Student: The target is UPF0102 protein DBX45_01420, from an Oscillospiraceae bacterium.

Target sequence: MKDKAAEFITPEEQAKHKRAVGADGETAACELLGKKGYEITARNYRAGRGEIDIIARSERHIVFVEVKTRTAGTLIQGAAAVDRGKRRSIIACARQYLDTHQLDLYPRFDVIEVYTQDGSVIEINHIENAFDGRGRPTV

Starting minibinder sequence: MFVLYYDSNDKFNFELYYQLIIYMAEFIKENEGKGDPRLKEIEELLKRLLEAVKRKDPRAREIARELLVKHVEFVKANQ

Modelled complex:
């Protein structure tokens, strides 16, 4: 059965509409970082058994970002913590990145929480410096 | 669609909340005639948000989130 919308708009336009309605949390986080003046240097960077969702840079920092997406309306109090094992994995992966890129920038580990409702992003919380390079939360 | 942007380094962001309040007040005005009971609920949440913002109440964040949840539900139901 043919999609009725195809009679009026191109498949490319349909894809653009879908993205506008249901943009994923990582894309929204990248857009936020871009608006803040960060340059995205990598997405889904993998080293060893670790993965970092977004790597971004500013004039002074190289920032390793974990993106956490949640459905709004859940009863979750306060900022979402990244568990200890995940923090260690991110730090190890970030060290590999730094070893291969020779940057004169201060490392920083951030969390971006993204809340969605019915496929729409409604809230983004950027937690700068969420943990240090030893994996300790910094509050 | 309005998106709440927070940064952990930022103090209580009056401008963000007033922008949301203005956005939602216009939304209510534009949709008064639809007879959807969700609109009254949205209006009540908006009043609570304004009150919380005036007091610099940290609960404004949760109220604003709920307000946007209801906003999205309204838009989807009235497409």
């Amino acid at each position: 059965m043919k999609d009725k919308a195809a009679e009026f708009i191109t498949p490319e336009e349909q894809a653009k509409h879908k993205r506008a309605v249901g943009a994923d949390g990582e894309t929204a986080a990248c857009e936020l970082l871009g608006k803040k003046g960060y340059e995205i240097t990598a997405r889904n960077y993998r080293a060893g058994r670790g993965e970092i969702d977004i790597i971004a840079r500013s004039e002074r920092h190289i920032v390793f970002v974990e993106v956490k997406t949640r459905t709004a309306g859940t009863l979750i109090q306060g900022a979402a913590a990244v568990d200890r094992g995940k923090r260690r994995s991110i730090i190890a992966c970030a060290r590999q990145y730094l070893d291969t890129h020779q940057l004169d920038l201060y490392p920083r580990f951030d969390v971006i929480e993204v809340y969605t409702q019915d496929g729409s992003v409604i809230e983004i919380n950027h937690i700068e410096n969420a943990f240090d390079g030893r994996g300790r939360p910094t509050v | 669609m309005f998106v709440l942007y927070y940064d952990s380094n930022d103090k209580f962001n009056f401008e963000l909340y007033y922008q949301l309040i203005i956005y939602m007040a216009e939304f209510i005005k534009e949709n008064e005639g639809k007879g959807d009971p969700r609109l009254k609920e949205i209006e009540e949440l908006l009043k609570r948000l304004l009150e919380a913002v005036k007091r610099k109440d940290p609960r404004a964040r949760e109220i604003a989130r709920e307000l946007l949840v209801k906003h999205v539900e309204f838009v989807k139901a009235n497409q």

Every structure and outcome here comes from computation, and no affinity is measured.

Would the binder mutation Y6H loosen the predicted grip on the target?

Tutor: Yes, the modelled grip loosens. Y6, in the binder's strand, lies against target E123 and N125 and forms backbone hydrogen bonds with I124 and H126. Histidine keeps these and adds a hydrogen bond to E123, but binder N9 loses its bond to target E128. Tyrosine's larger ring may cover this surface better. The starting design remains the template.

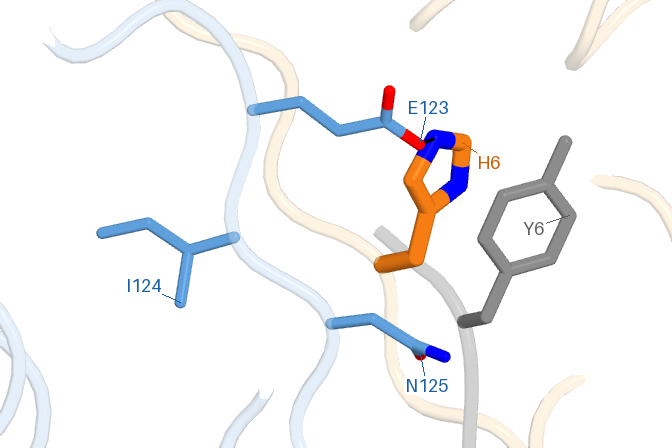
Y6H beside target E123, I124 and N125, with the old side chain gray, the new one orange and target residues blue. Here and below, any dashes link polar atoms that lie close in one sampled model; the text counts only contacts that most of the models share.

Student: Should I expect R65M to boost binding?

Tutor: No, expect a steep decline, with no reliable bound arrangement. R65, in the binder's third helix, rests against target A72 and Y115 and forms a salt bridge with E123. Methionine is long but uncharged, so losing that pairing is a likely cause.

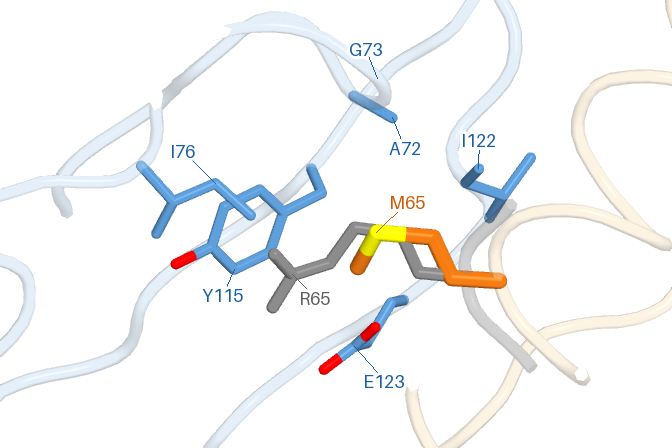
R65M with target A72, Y115 and E123 among the residues drawn.

Student: Is R61K predicted to be a stronger or weaker binder than the template?

Tutor: Weaker, in the model. Binder R61, on the same helix, also forms a salt bridge with target E123. Lysine instead hydrogen-bonds to target N125, and the binder shifts. Positive charge alone seems insufficient; arginine's reach and broad tip may matter.

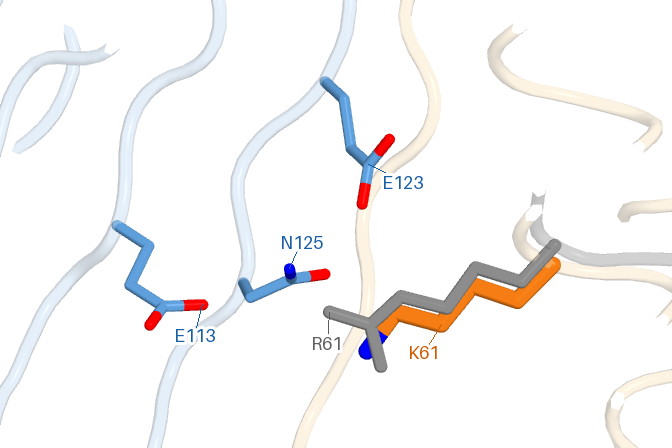
R61K near target E113, E123 and N125.

Student: Does Y6H/R61I gain or lose affinity?

Tutor: It loses predicted affinity. Binder H6 hydrogen-bonds to target E123 and N125, but I61 only grazes E123 and cannot form a salt bridge. The binder moves, and its loop residues S8 and N9 lose their hydrogen bonds to target E128. Either mutation could contribute.

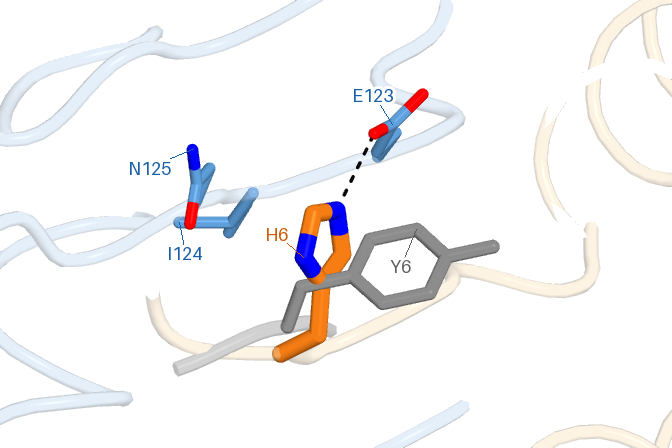
Y6H near target E123, I124 and N125, with the old binder laid onto the new pose.

Student: With F2V, does the binder become less sticky?

Tutor: Yes, less sticky by prediction. F2, in the binder's opening loop, only brushes target I122. Valine meets target F8 instead, the binder repositions, and its V3 and L4 lose contact with target E123. The new contact apparently fails to make up for disturbing the strand.

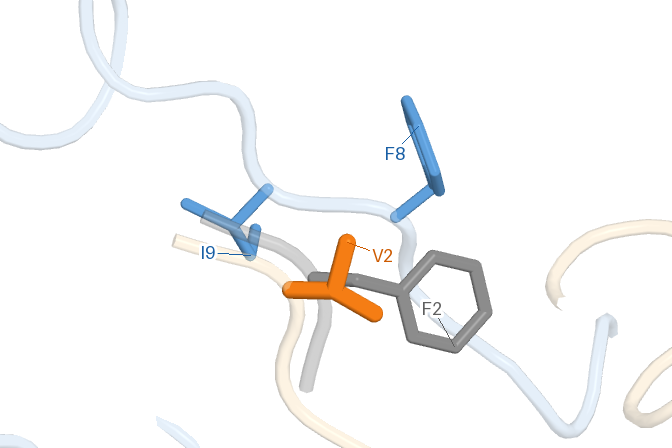
F2V near target F8 and I9, with the old binder laid onto the new pose.

Student: Would Y6K lose grip on the target?

Tutor: Yes, the computed grip loosens greatly, and the binder cannot be placed with confidence. Lysine might seem a good partner for target E123, but a flexible chain probably cannot replace the flat ring lying across E123 and N125.

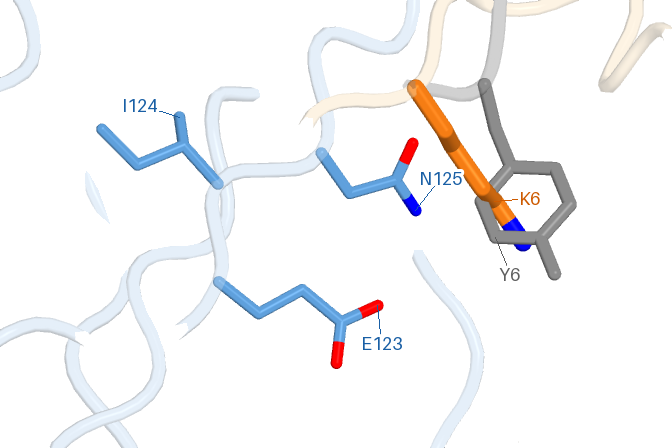
Y6K beside target E123, I124 and N125.

Student: Is D7Y likely to boost binding?

Tutor: No, a decline is predicted. D7, in the binder's strand, forms a salt bridge with target K36 but sits near the like charge of target E128. Tyrosine removes that repulsion and leans on K36, yet gives up the bridge, and binder N9 loses its bond to E128. The acid seems worth its cost.

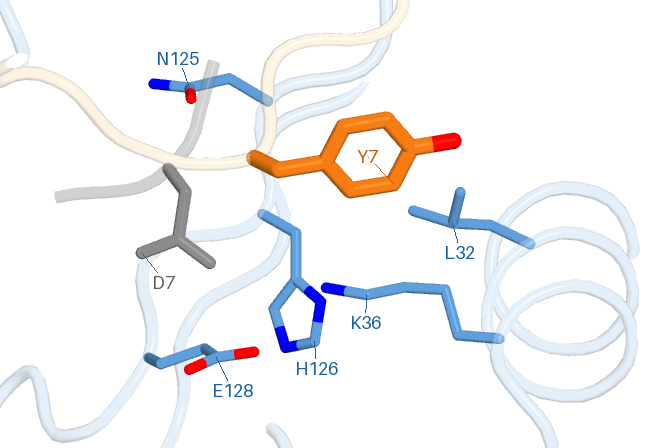
D7Y with target K36, H126 and E128 among the residues drawn.

Student: Which describes E73P/K76L, a stronger binder or a weaker one?

Tutor: A far weaker one in the prediction, with no dependable placement. In the binder's third helix, E73 skims target Q117 and D118, while K76 rests against D118. Proline may break the helix, and leucine removes a positive charge beside an acid. Their effects cannot be separated.

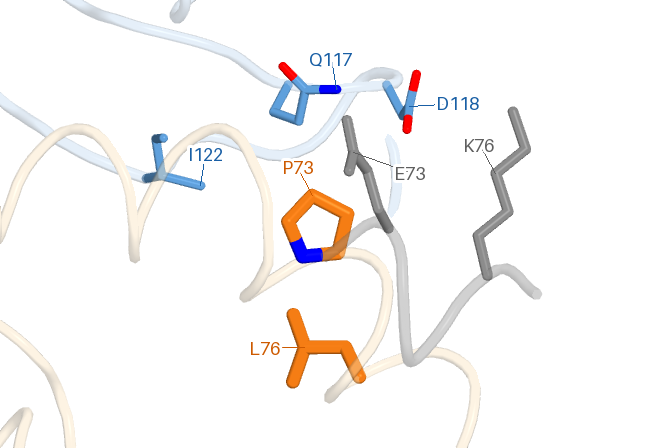
E73P/K76L near target Q117, D118 and I122, with the variant laid onto the earlier pose.

Student: Does S8R/R61S gain or lose affinity against the template?

Tutor: It loses a great deal of predicted affinity, and its position becomes uncertain. In the template, binder S8 hydrogen-bonds to the backbone of target H126 and E128 and nestles against I127. Arginine may crowd that spot, while serine at 61 cannot bridge to target E123. Either could be responsible.

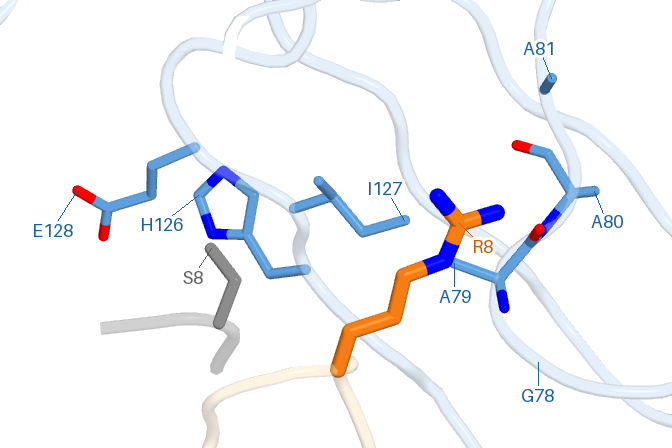
S8R near target H126, I127 and E128, with the variant laid onto the earlier pose.

Student: Does E73Q make the binder less sticky?

Tutor: No, it is predicted to become stickier. Both side chains make only glancing contact with target Q117 and D118, so the contacts do not explain the gain. Removing a negative charge near D118, while keeping the shape, plausibly eases repulsion. This candidate becomes the template.

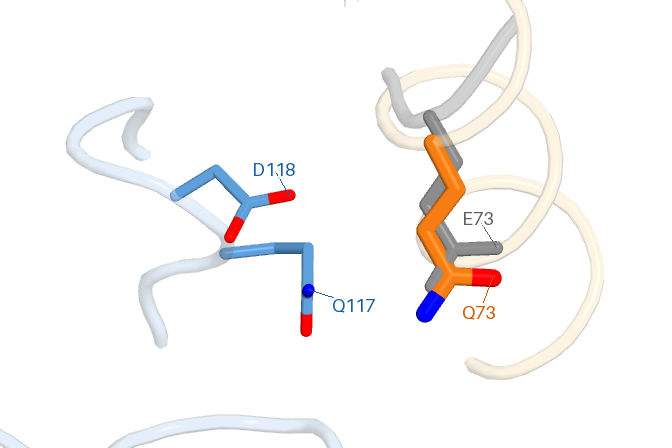
E73Q beside target Q117 and D118.

Student: Would Q73H loosen the new template's grip?

Tutor: Yes, according to the model. Histidine still skims target D118 but no longer reaches Q117, and binder V69 loses contact with target A72. Simply avoiding negative charge seems insufficient, and glutamine's flexible amide may fit better.

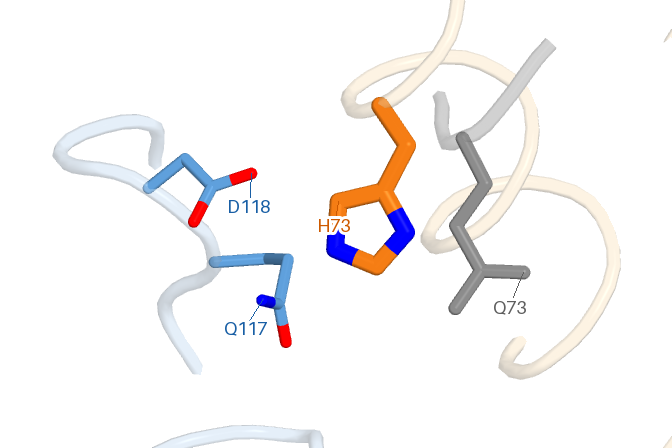
Q73H beside target Q117 and D118.

Student: Should I expect a boost from R65Q/L68M?

Tutor: No, expect a decline. Binder Q65 stays against target A72 and hydrogen-bonds to E123 and the backbone of G73, but lacks arginine's salt bridge and its contact with Y115. Binder M68 rests on target I122, as leucine does. The missing bridge would fit the R65M result, although L68M may contribute.

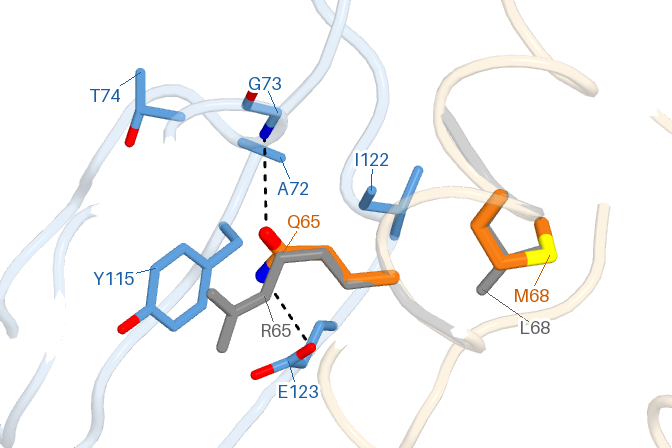
R65Q/L68M near target A72, G73, Y115, I122 and E123, with the old binder laid onto the new pose.

Student: Is L68P a stronger or weaker binder than the template?

Tutor: Much weaker, as computed, and no trustworthy complex emerges. Binder L68 provides a hydrophobic partner for target I122. Proline shortens that side chain and lacks the backbone hydrogen a helix needs, so it probably distorts the helix carrying both arginines as well.

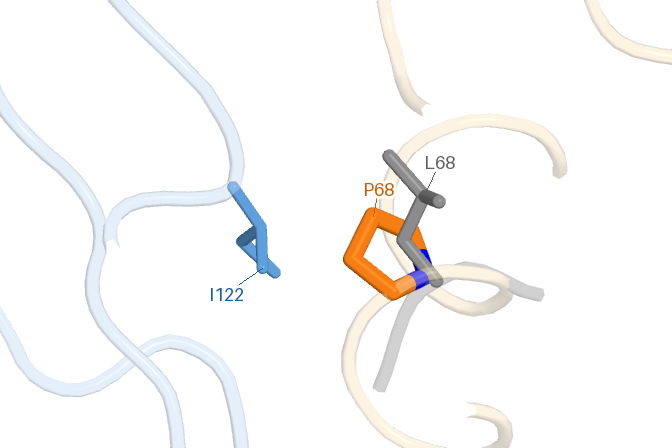
L68P near target I122, with the variant laid onto the earlier pose.

Student: On the template carrying Q73, does Y6K gain or lose affinity?

Tutor: Predicted affinity again falls sharply, with no settled binding position. The gain at binder position 73 apparently cannot compensate for removing the ring over target E123 and N125.

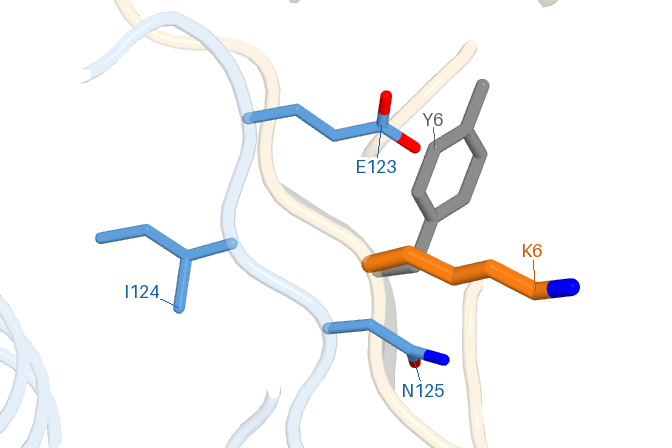
Y6K beside target E123, I124 and N125.

Student: With R59K/Q73E, does the binder become less sticky?

Tutor: Yes, less sticky in the model. Binder position 59, in the third helix, has no lasting target contact with either residue. E73 still just skims target Q117 and D118, though binder V72 gains contact with D118. Restoring the acid reverses the earlier helpful mutation, making it the likelier cause, but R59K is not tested alone.

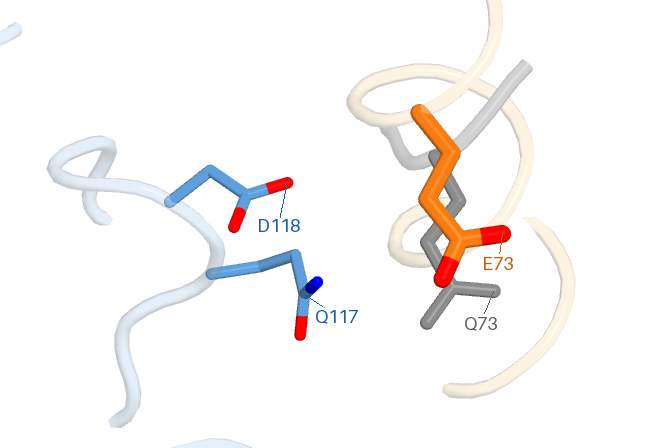
Q73E beside target Q117 and D118.

Student: Would Y6E/R61L lose its grip?

Tutor: Yes, the predicted loss is large, and the model finds no convincing fit. Glutamate replaces the binder's ring with an acid beside target E123. Leucine removes a nearby positive charge, although R61 only lightly touches target E123 and N125 in this template. Repulsion and lost packing may both contribute.

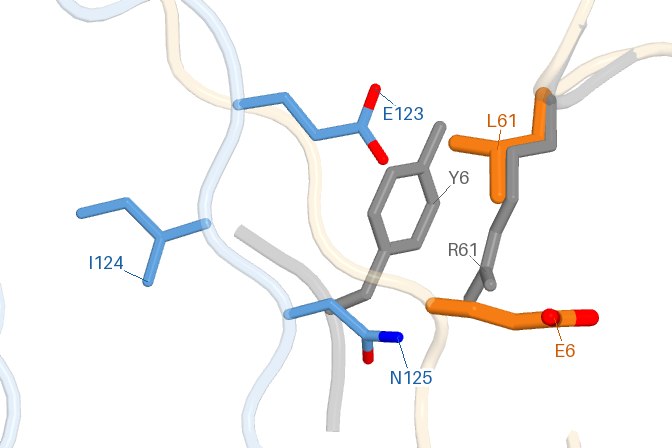
Y6E/R61L near target E123, I124 and N125, with the variant laid onto the earlier pose.

Student: Should N9P boost binding?

Tutor: No, a decline is expected. N9, in the loop after the binder's strand, hydrogen-bonds to target E128. Proline makes no steady contact, and binder S8 also loses its bond to the E128 backbone, perhaps because proline constrains the loop.

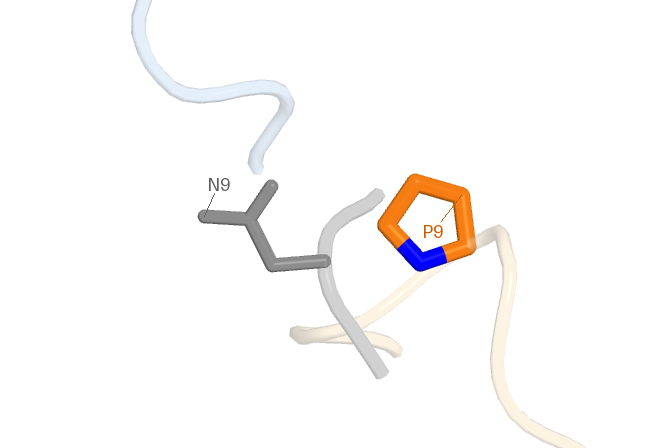
N9P with the old binder laid onto the new pose and no target residue close enough to draw.

Student: Is S8N/L50E stronger or weaker than the template?

Tutor: Stronger, by prediction. Binder N8 keeps serine's hydrogen bonds and its contact with target I127, and also settles against E128. Binder D7 gains contact with target H126, while V69 loses target A72. Position 50, in the binder's second helix, stays clear of the target. The snugger loop is a plausible explanation, but neither mutation is isolated. Both enter the template.

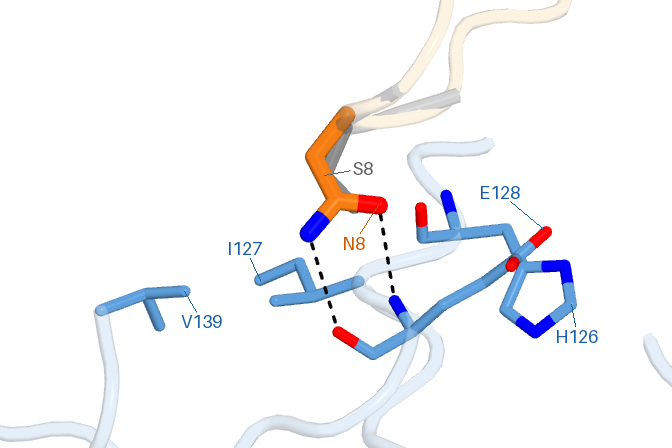
S8N beside target H126, I127, E128 and V139.

Student: Does V72Y gain or lose affinity?

Tutor: It loses modelled affinity. V72, in the binder's third helix, sits against target Q117. Tyrosine keeps that contact and reaches target I122, but binder V3 loses contact with target E123. The bulkier ring may unsettle the neighboring strand, so the template keeps valine.

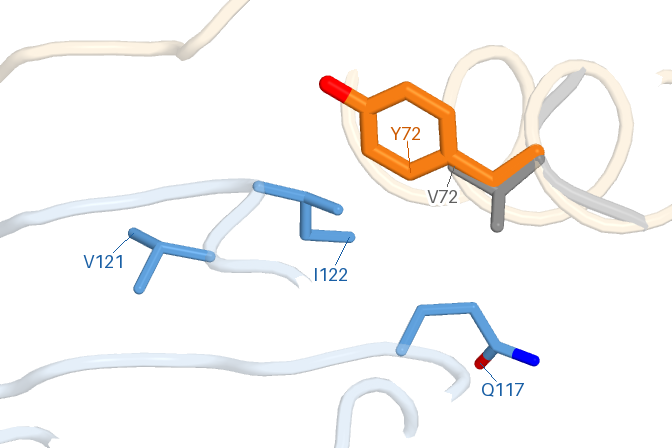
V72Y near target Q117, V121 and I122, with the old binder laid onto the new pose.

Student: Which design comes out best overall?

Tutor: The one carrying S8N/L50E/E73Q. Its interface is confidently modelled, and its predicted binding is far better than the starting design's.

Final sequence: MFVLYYDNNDKFNFELYYQLIIYMAEFIKENEGKGDPRLKEIEELLKRLEEAVKRKDPRAREIARELLVKHVQFVKANQ

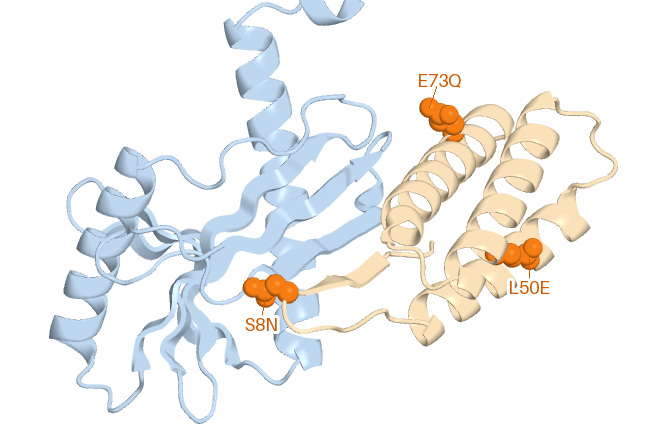
The final complex, with the target pale blue, the binder pale orange and side chains that differ from the start as orange spheres.

Student: What does this target want from a binder?

Tutor: The predictions favor a strand whose backbone pairs with target I122, I124 and H126, through binder positions 4, 6 and 8. Binder V3 and Y5 supply hydrophobic contact around target V121, I124 and L32. Position 6 favors tyrosine over target E123 and N125, and position 7 an acid facing target K36. The adjoining loop does best with asparagine at 8, judged only alongside L50E, and with N9 retained.

On the binder's third helix, they favor arginines at 61 and 65 to pair with target E123, hydrophobic L68 against target I122, and compact V69 and V72 against target Q117. Near target D118, glutamine is preferred at 73, and the best design keeps K76.

The predictions argue against proline in that helix or at 9, a charged residue at 6, an acid at 73, tyrosine at 72 and shrinking F2 to valine. An added hydrogen bond or contact is a poor trade when it costs a salt bridge or disturbs the strand and its loop.